# Side-chain changes in a minibinder against an IclR family regulator

The binder covers a glutamate-rich surface of an IclR family transcriptional regulator from Pseudomonadota, formed by one helix, a neighbouring strand and nearby loops.

Target sequence: MTNVTARRGIQSVEIAFRILSALQTSERALPLKEIAALSELSPSATSNYMISLVRTGLASTDEKPGCYKLGPASLALGMSAINQLDGFDIVRREVIALREATLSGAAVTAWTEDGPVSLFKQEGQTRSILELRTGLIPLVTTAAGKLFIACLQPGRTDDLISRELSAEQEWSPASLREEAITELRTCGFTTVHRGDMGYVSVAAPIWDRDGYLRFAISLIGSPATLDTEIEGKQIKALLDSAVRATVALGGKVPSKIG

Starting binder sequence: GLKGYLKELQEKKDGFISELNYIIKNPEDKEKQEKRLKKVLRSQKKFSRLFMYNTGGITKEERKELDEEFIKFAREFEDTVEEAKEKLAS

In silico complex, binder last:
Amino acid sequence: MTNVTARRGIQSVEIAFRILSALQTSERALPLKEIAALSELSPSATSNYMISLVRTGLASTDEKPGCYKLGPASLALGMSAINQLDGFDIVRREVIALREATLSGAAVTAWTEDGPVSLFKQEGQTRSILELRTGLIPLVTTAAGKLFIACLQPGRTDDLISRELSAEQEWSPASLREEAITELRTCGFTTVHRGDMGYVSVAAPIWDRDGYLRFAISLIGSPATLDTEIEGKQIKALLDSAVRATVALGGKVPSKIG
Amino acid sequence: GLKGYLKELQEKKDGFISELNYIIKNPEDKEKQEKRLKKVLRSQKKFSRLFMYNTGGITKEERKELDEEFIKFAREFEDTVEEAKEKLAS
């Protein structure tokens, strides 16, 4: 954490990424003042970064003056990054097949240092209250996020968990982790039931050759349409899909989860 | 309050462990005991989910104590489930 112990990098690149991360987490174009607040920079410093980010195409001005969103260069970089992911074609095909087999929303998620990122989705037959999205997704309130909490070291997840927990949510990262680990170890999948938000989700792990969690494959739906029973048809389809994908990647299930 | 939450957690733990110990001690009818195991897994999953949403109104210090006890409960449950699975597999 201190500059004394770290190898030198280029600070302006790291700061630019904080700005890009702020844009990444928003579904709307943001005014400069809001970007500055989210990036913990002065408005004047932020303005200077935005000049360069717009020049490169990493950011774009919205139709409204003074507002910014991710630009076409960011789109191109993200598409290229997805194409470089080992196993992406395998898991994309599994998501399609899983949606067809269950008629529920399906998605696949990978980890980034900003949290879990949904890479590919298929909408379910019935329009859900919660629209499926690609990009960064919540860590605490999604089954895919819960799976990453269970499988990754605390140093990779706990600050993100703490940022998502409100002052009114009284559970700690350790408790959330233990609950997720227990569910995964005993049942083979994770569940988030958000009846207050009109959805339920489940996720199963896809492991790489070294036994690390590579992807989370998920089903998302309403309580009325997504059956989360341990022996239910949709859970069986989810688990079978995760196993097929793991095998196709040459992956192995770790001997100890968590 | 914390006292009530801890009591509820202990009572549920005792119930789950009792059911699992029955399975461990009576492994011969594997099909019956596998059904019983799945029932226990469903019940614990539902309890843990609902319990996490329904423990408000306590201090930060009380939350820490509840978290520690929840972790102990979860670990004991996991260990006992693994023993039951091993007995049913042998």
């Amino acid at each position: 954490m201190t500059n004394v112990t770290a190898r030198r990098g280029i600070q302006s690149v790291e700061i630019a990424f904080r700005i890009l991360s702020a844009l990444q987490t928003s579904e709307r174009a943001l005014p400069l003042k809001e970007i500055a607040a989210l990036s913990e920079l002065s408005p004047s410093a932020t303005s200077n970064y935005m000049i360069s980010l717009v020049r490169t195409g990493l950011a774009s001005t919205d139709e409204k003056p003074g507002c910014y969103k991710l630009g076409p260069a960011s789109l191109a970089l993200g598409m290229s990054a997805i194409n470089q992911l080992d196993g992406f074609d395998i898991v994309r095909r599994e998501v399609i097949a899983l949606r067809e087999a269950t008629l529920s929303g399906a998605a696949v998620t990978a980890w980034t240092e900003d949290g879990p990122v949904s890479l590919f989705k298929q909408e379910g037959q019935t329009r859900s209250i919660l629209e499926l999205r690609t990009g960064l997704i919540p860590l605490v309130t999604t089954a895919a996020g819960k799976l990453f909490i269970a499988c990754l070291q605390p140093g990779r997840t706990d600050d993100l968990i703490s940022r998502e927990l409100s002052a009114e949510q009284e559970w700690s990262p350790a408790s959330l982790r233990e609950e997720a680990i227990t569910e995964l170890r005993t049942c083979g999948f994770t569940t988030v039931h958000r009846g207050d938000m009109g959805y339920v989700s489940v996720a199963a792990p896809i492991w790489d050759r070294d036994g690390y969690l590579r992807f989370a494959i998920s089903l998302i739906g309403s309580p009325a349409t997504l059956d989360t029973e341990i022996e239910g048809k949709q859970i069986k389809a989810l688990l079978d899909s995760a196993v097929r994908a793991t095998v196709a990647l040459g992956g192995k299930v770790p001997s100890k989860i968590g | 309050g914390l006292k009530g939450y801890l009591k509820e957690l202990q009572e549920k733990k005792d119930g789950f462990i009792s059911e699992l110990n029955y399975i461990i001690k009576n492994p011969e009818d594997k099909e019956k005991q596998e059904k019983r195991l799945k029932k226990v897994l469903r019940s614990q999953k539902k309890f843990s989910r609902l319990f996490m949403y329904n423990t408000g109104g306590i201090t930060k210090e009380e939350r820490k104590e509840l978290d520690e006890e929840f972790i102990k409960f979860a670990r004991e449950f996991e260990d006992t489930v693994e023993e039951a699975k091993e007995k049913l597999a042998s």

Helices 2 and 3 of the 90-residue binder meet the target helix spanning A174 to C187, with target W171 at one end and E229 and E231 near the other. Below, residues numbered 170 or higher belong to the target and all others to the binder. Every structure and outcome is a computed prediction, unconfirmed by experiment. Each mutant is compared with the working design, the best sequence up to that point.

## F51Q and A74Y

Introducing F51Q and A74Y gives much looser predicted binding. In the working design, F51 on helix 2 rests against target W171, while A74 on helix 3 only grazes E178 and T182. Glutamine may be a poor partner for the tryptophan ring, and tyrosine may crowd the target helix. The mutant has no reliable placement to separate these explanations, and neither change is kept.

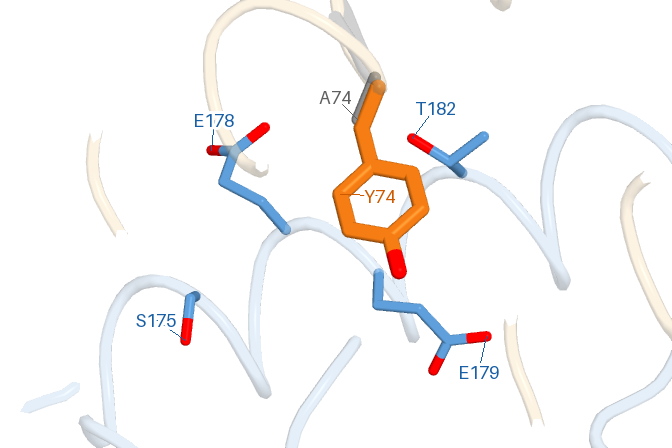
Binder change A74Y, with the old side chain in gray, the new one in orange, and target S175, E178, E179 and T182 in blue. The close-ups each come from a single predicted structure, whose polar contacts are dashed; the text goes by what most predictions agree on, which may be fewer bonds.

## R75K

R75K leaves a far weaker binder in the prediction. R75 on helix 3 lies against target E178 and forms a salt bridge with it, whereas the mutant has no dependable bound model. Lysine preserves the charge, so arginine's longer reach and broader hydrogen-bonding group probably matter here. R75 stays.

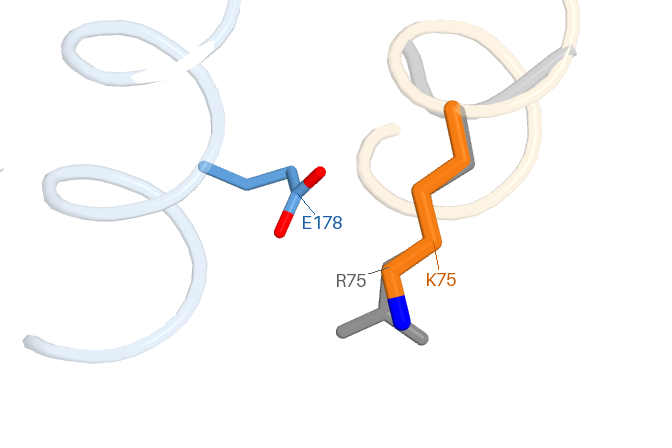
R75K beside target E178, with the mutant laid onto the working design's pose.

## F51L and V81A

The modelled interface after F51L and V81A is plausibly less stable. F51 contacts target W171, and V81 on helix 3 contacts T186. Both replacements remain nonpolar but are smaller, which could loosen packing at both ends of the target helix. The new contacts are uncertain, and the pair is dropped.

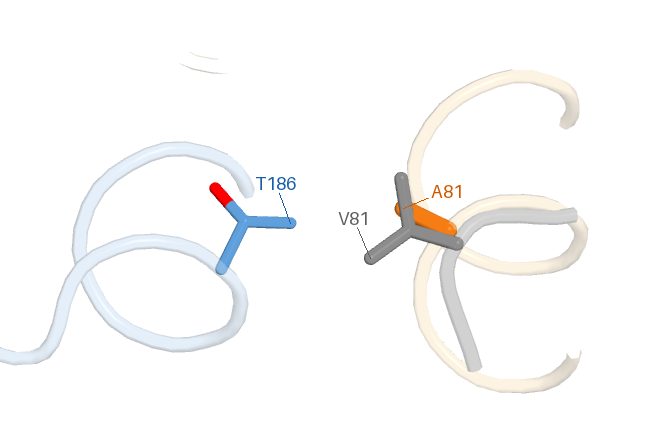
V81A beside target T186.

## Q44S and R63H

Q44S with R63H reads as a probable loss in predicted affinity. Q44 on helix 2 hardly reaches target T182, but R63 on helix 3 lies against E170 and W171 and hydrogen-bonds to the E170 backbone. A shorter histidine may not span that distance, although the mutant cannot be placed with confidence and the serine could also contribute. Neither change is retained.

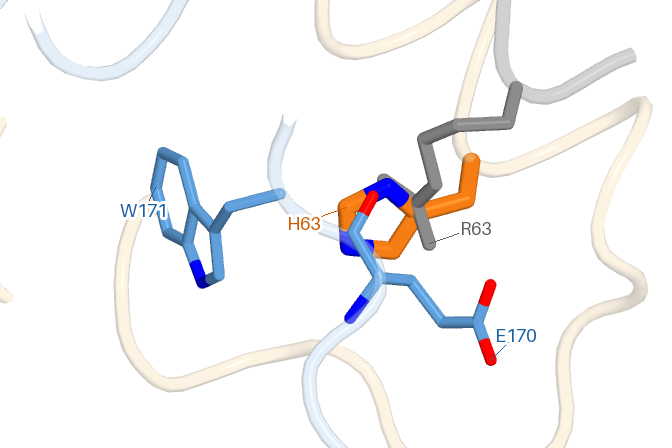
R63H beside target E170 and W171.

## M52R

With M52R, predicted binding becomes much looser. M52 on helix 2 sits among target W171, L176 and E179 and makes a backbone hydrogen bond to W171. In this sequence, a charged group may be harder to accommodate there than methionine's flexible, nonpolar chain, but no trustworthy complex emerges to show why. M52 stays.

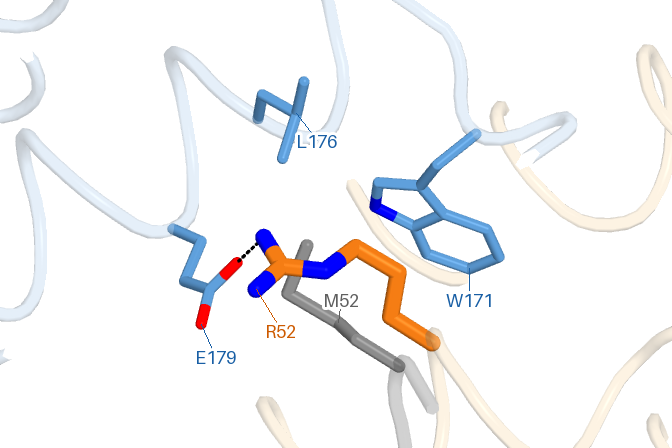
M52R among target W171, L176 and E179.

## K38R and I71Y

K38R and I71Y are predicted to leave the binder much weaker. K38 on helix 2 forms a salt bridge with target E231, and I71 on helix 3 fits against A174 and E178. Arginine could in principle preserve the bridge, while tyrosine may be too bulky for the space between the helices. Without a credible arrangement for the mutant, the loss belongs to the pair, which is discarded.

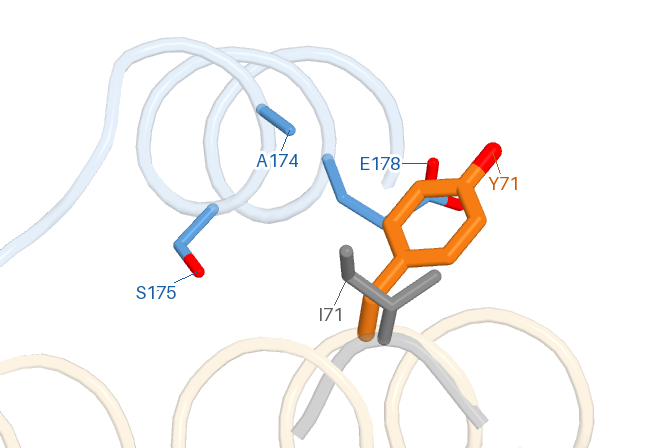
I71Y near target A174, S175 and E178, with the mutant superimposed on the working design's pose.

## Q44D and K85R

After Q44D and K85R, the computed interface is plausibly far less stable. Q44 only brushes target T182, and K85 on helix 3 donates a hydrogen bond to the T186 backbone. Aspartate adds negative charge near an acidic surface, so repulsion is one possible cause, though the mutant's contacts are unresolved. The starting sequence remains the working design.

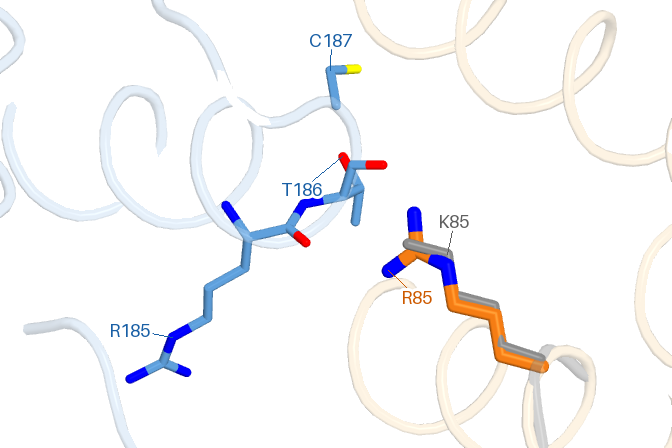
K85R near target R185, T186 and C187, with the mutant laid onto the working design's pose.

## R63W and K85R

Introducing R63W and K85R gives tighter predicted binding. W63 still lies against target E170 and W171 but gives up the hydrogen bond to the E170 backbone, while R85 keeps lysine's bond to the T186 backbone. Elsewhere, binder D67 gains a backbone hydrogen bond to S175, and binder E78 trades its contacts with T182 for packing against R185.

The broad indole ring or these small adjustments may account for the gain, but neither change is tested alone. Both are carried forward. Because R85 is tolerated here, Q44D becomes the likelier cause of the preceding loss.

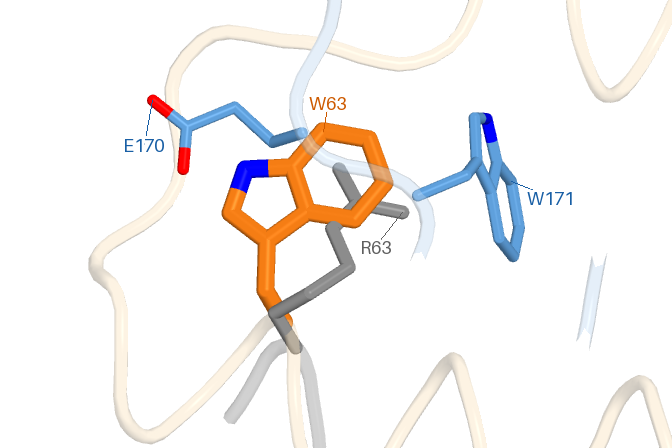
R63W beside target E170 and W171.

## R49S and M52W

R49S and M52W leave a binder expected to be far weaker. R49 on helix 2 leans on target H193, and M52 fits against W171 and E179. Serine is probably too short to reach the histidine, and a rigid tryptophan may not fit where methionine does. The mutant's position on the target is undetermined, and both changes are set aside.

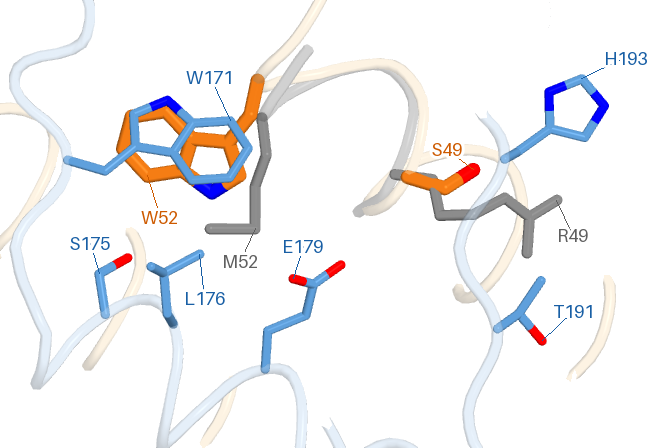
M52W and R49S with target W171, S175, L176, E179, T191 and H193.

## Y53V and W63R

The modelled interface after Y53V and W63R is plausibly much more stable. Y53 on helix 2 only skims target D196, and V53 has no persistent target contact. The restored R63 lies against E170, without tryptophan's contact to W171. These contacts do not explain so large a gain.

Both changes enter the working design, which now differs from the start only by Y53V and K85R. Since position 63 is back where it began, the advantage over the start lies with those two, perhaps partly because removing a bulky ring lets helix 2 settle better.

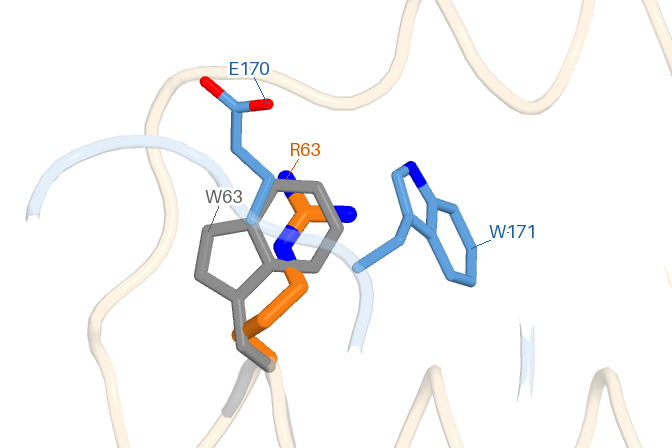
W63R beside target E170 and W171.

## E78A

E78A reads as a probable gain in predicted affinity. E78 on helix 3 forms a salt bridge with target R185 but also sits close to the like-charged E178. A78 tucks against T182 and R185, and binder D79 and E82 now form salt bridges with R185. Packing of D67 against S172 and of R85 against T186 is lost.

Alanine probably relieves repulsion while neighbouring acids take over the pairing, so removing a salt-bridging residue can help. The change is kept.

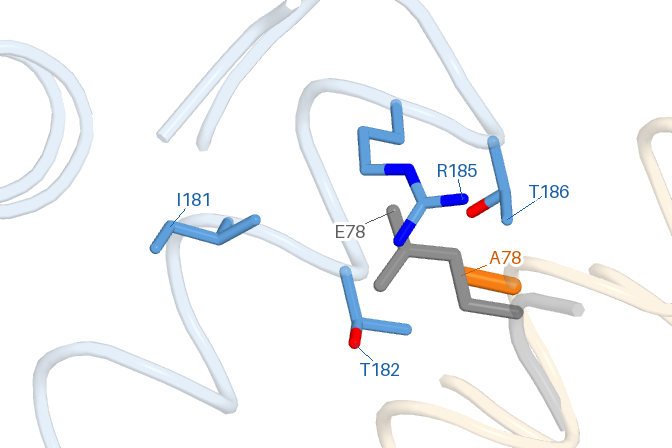
E78A among target I181, T182, R185 and T186.

## D67L

With D67L, predicted binding becomes looser. D67 on helix 3 touches target W171 and hydrogen-bonds to S175 and to the side chain and backbone of S172. Leucine contacts E170 and W171, but its side chain cannot make those bonds.

Although A74 gains contact with T182, F51 loses W171, and M52 loses both its backbone bond to W171 and its packing against E179. The aspartate therefore appears to align the binder with this target loop, and it stays.

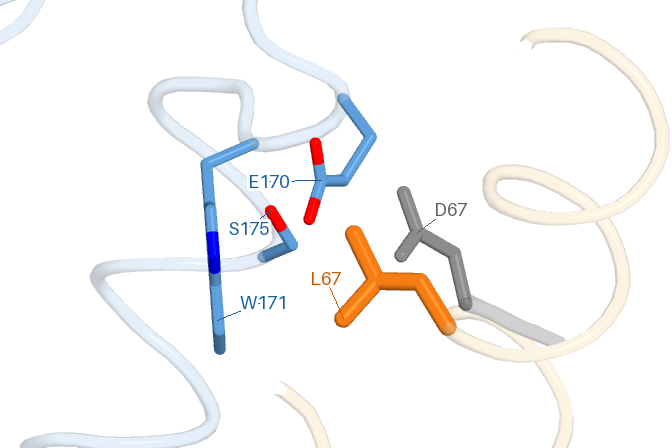
D67L near target E170, W171 and S175, with the working design laid onto the mutant's pose.

## L41I and M52R

L41I and M52R leave an about equally good binder in the prediction. I41 on helix 2 contacts target T186 and I230, as leucine does. R52 preserves methionine's backbone bond and its packing with W171 and E179, and adds contact with L176 and a salt bridge to E179. R85 also regains packing against T186.

The cost of partly burying a charge may offset the new bridge. The contrast with the earlier large loss from M52R suggests that its effect depends on the surrounding binder sequence. The working design is unchanged.

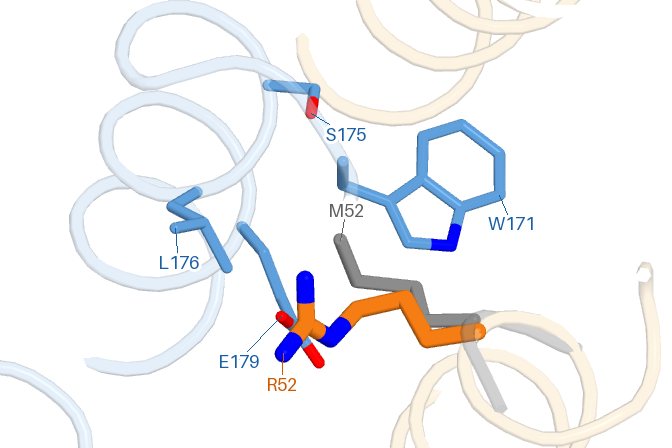
M52R among target W171, S175, L176 and E179.

## F77N and R85Q

F77N with R85Q probably brings a large loss in predicted affinity. Both helix 3 positions engage target T186, F77 through packing and R85 through a hydrogen bond to its backbone. Asparagine removes a large nonpolar surface and suits helices poorly, while glutamine is shorter than arginine and uncharged. Either could matter, as no convincing bound arrangement is found, and neither is kept.

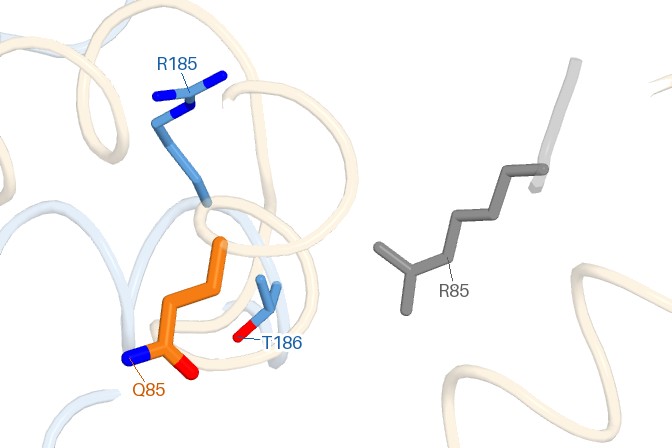
R85Q near target R185 and T186, with the mutant superimposed on the working design's pose.

## Y53V, E78A and K85R together

The best design overall carries Y53V, E78A and K85R. It is predicted to bind far better than the start, with a confidently modelled interface.

Final binder sequence: GLKGYLKELQEKKDGFISELNYIIKNPEDKEKQEKRLKKVLRSQKKFSRLFMVNTGGITKEERKELDEEFIKFAREFADTVEEAREKLAS

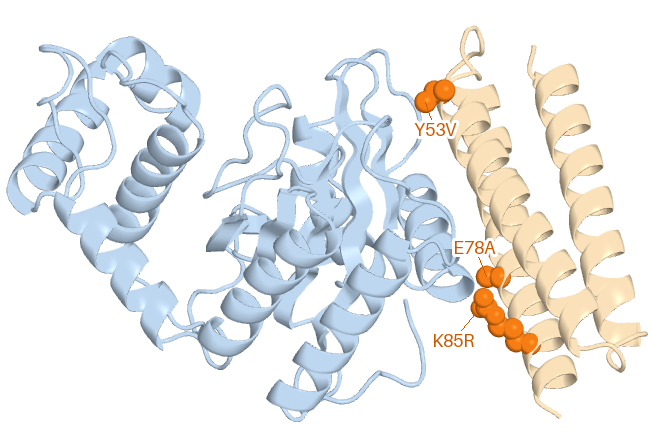
The whole final complex, with the target in pale blue, the binder in pale orange and the side chains that differ from the start as orange spheres.

The predictions favor a binder that surrounds target W171 with nonpolar side chains (F51, M52, L66 and F70) and offers an aspartate at 67 to the nearby serines. Around target T186, they favor hydrophobic residues at 41, 77 and 81 and a long, basic hydrogen-bond donor at 85. Binder K38, R42, K45, R63 and R75 pair with target glutamates, and arginine is preferred to lysine at 75. Alanine suits position 78, leaving D79 and E82 to meet target R185, while position 53 needs no steady target contact.

The predictions disfavor an acid close to target E178 and a nonpolar replacement for D67. Less certainly, because the evidence comes from paired changes, they also disfavor an acid at 44, bulky rings at 52, 71 or 74, and smaller or more polar residues at 51, 77 and 81.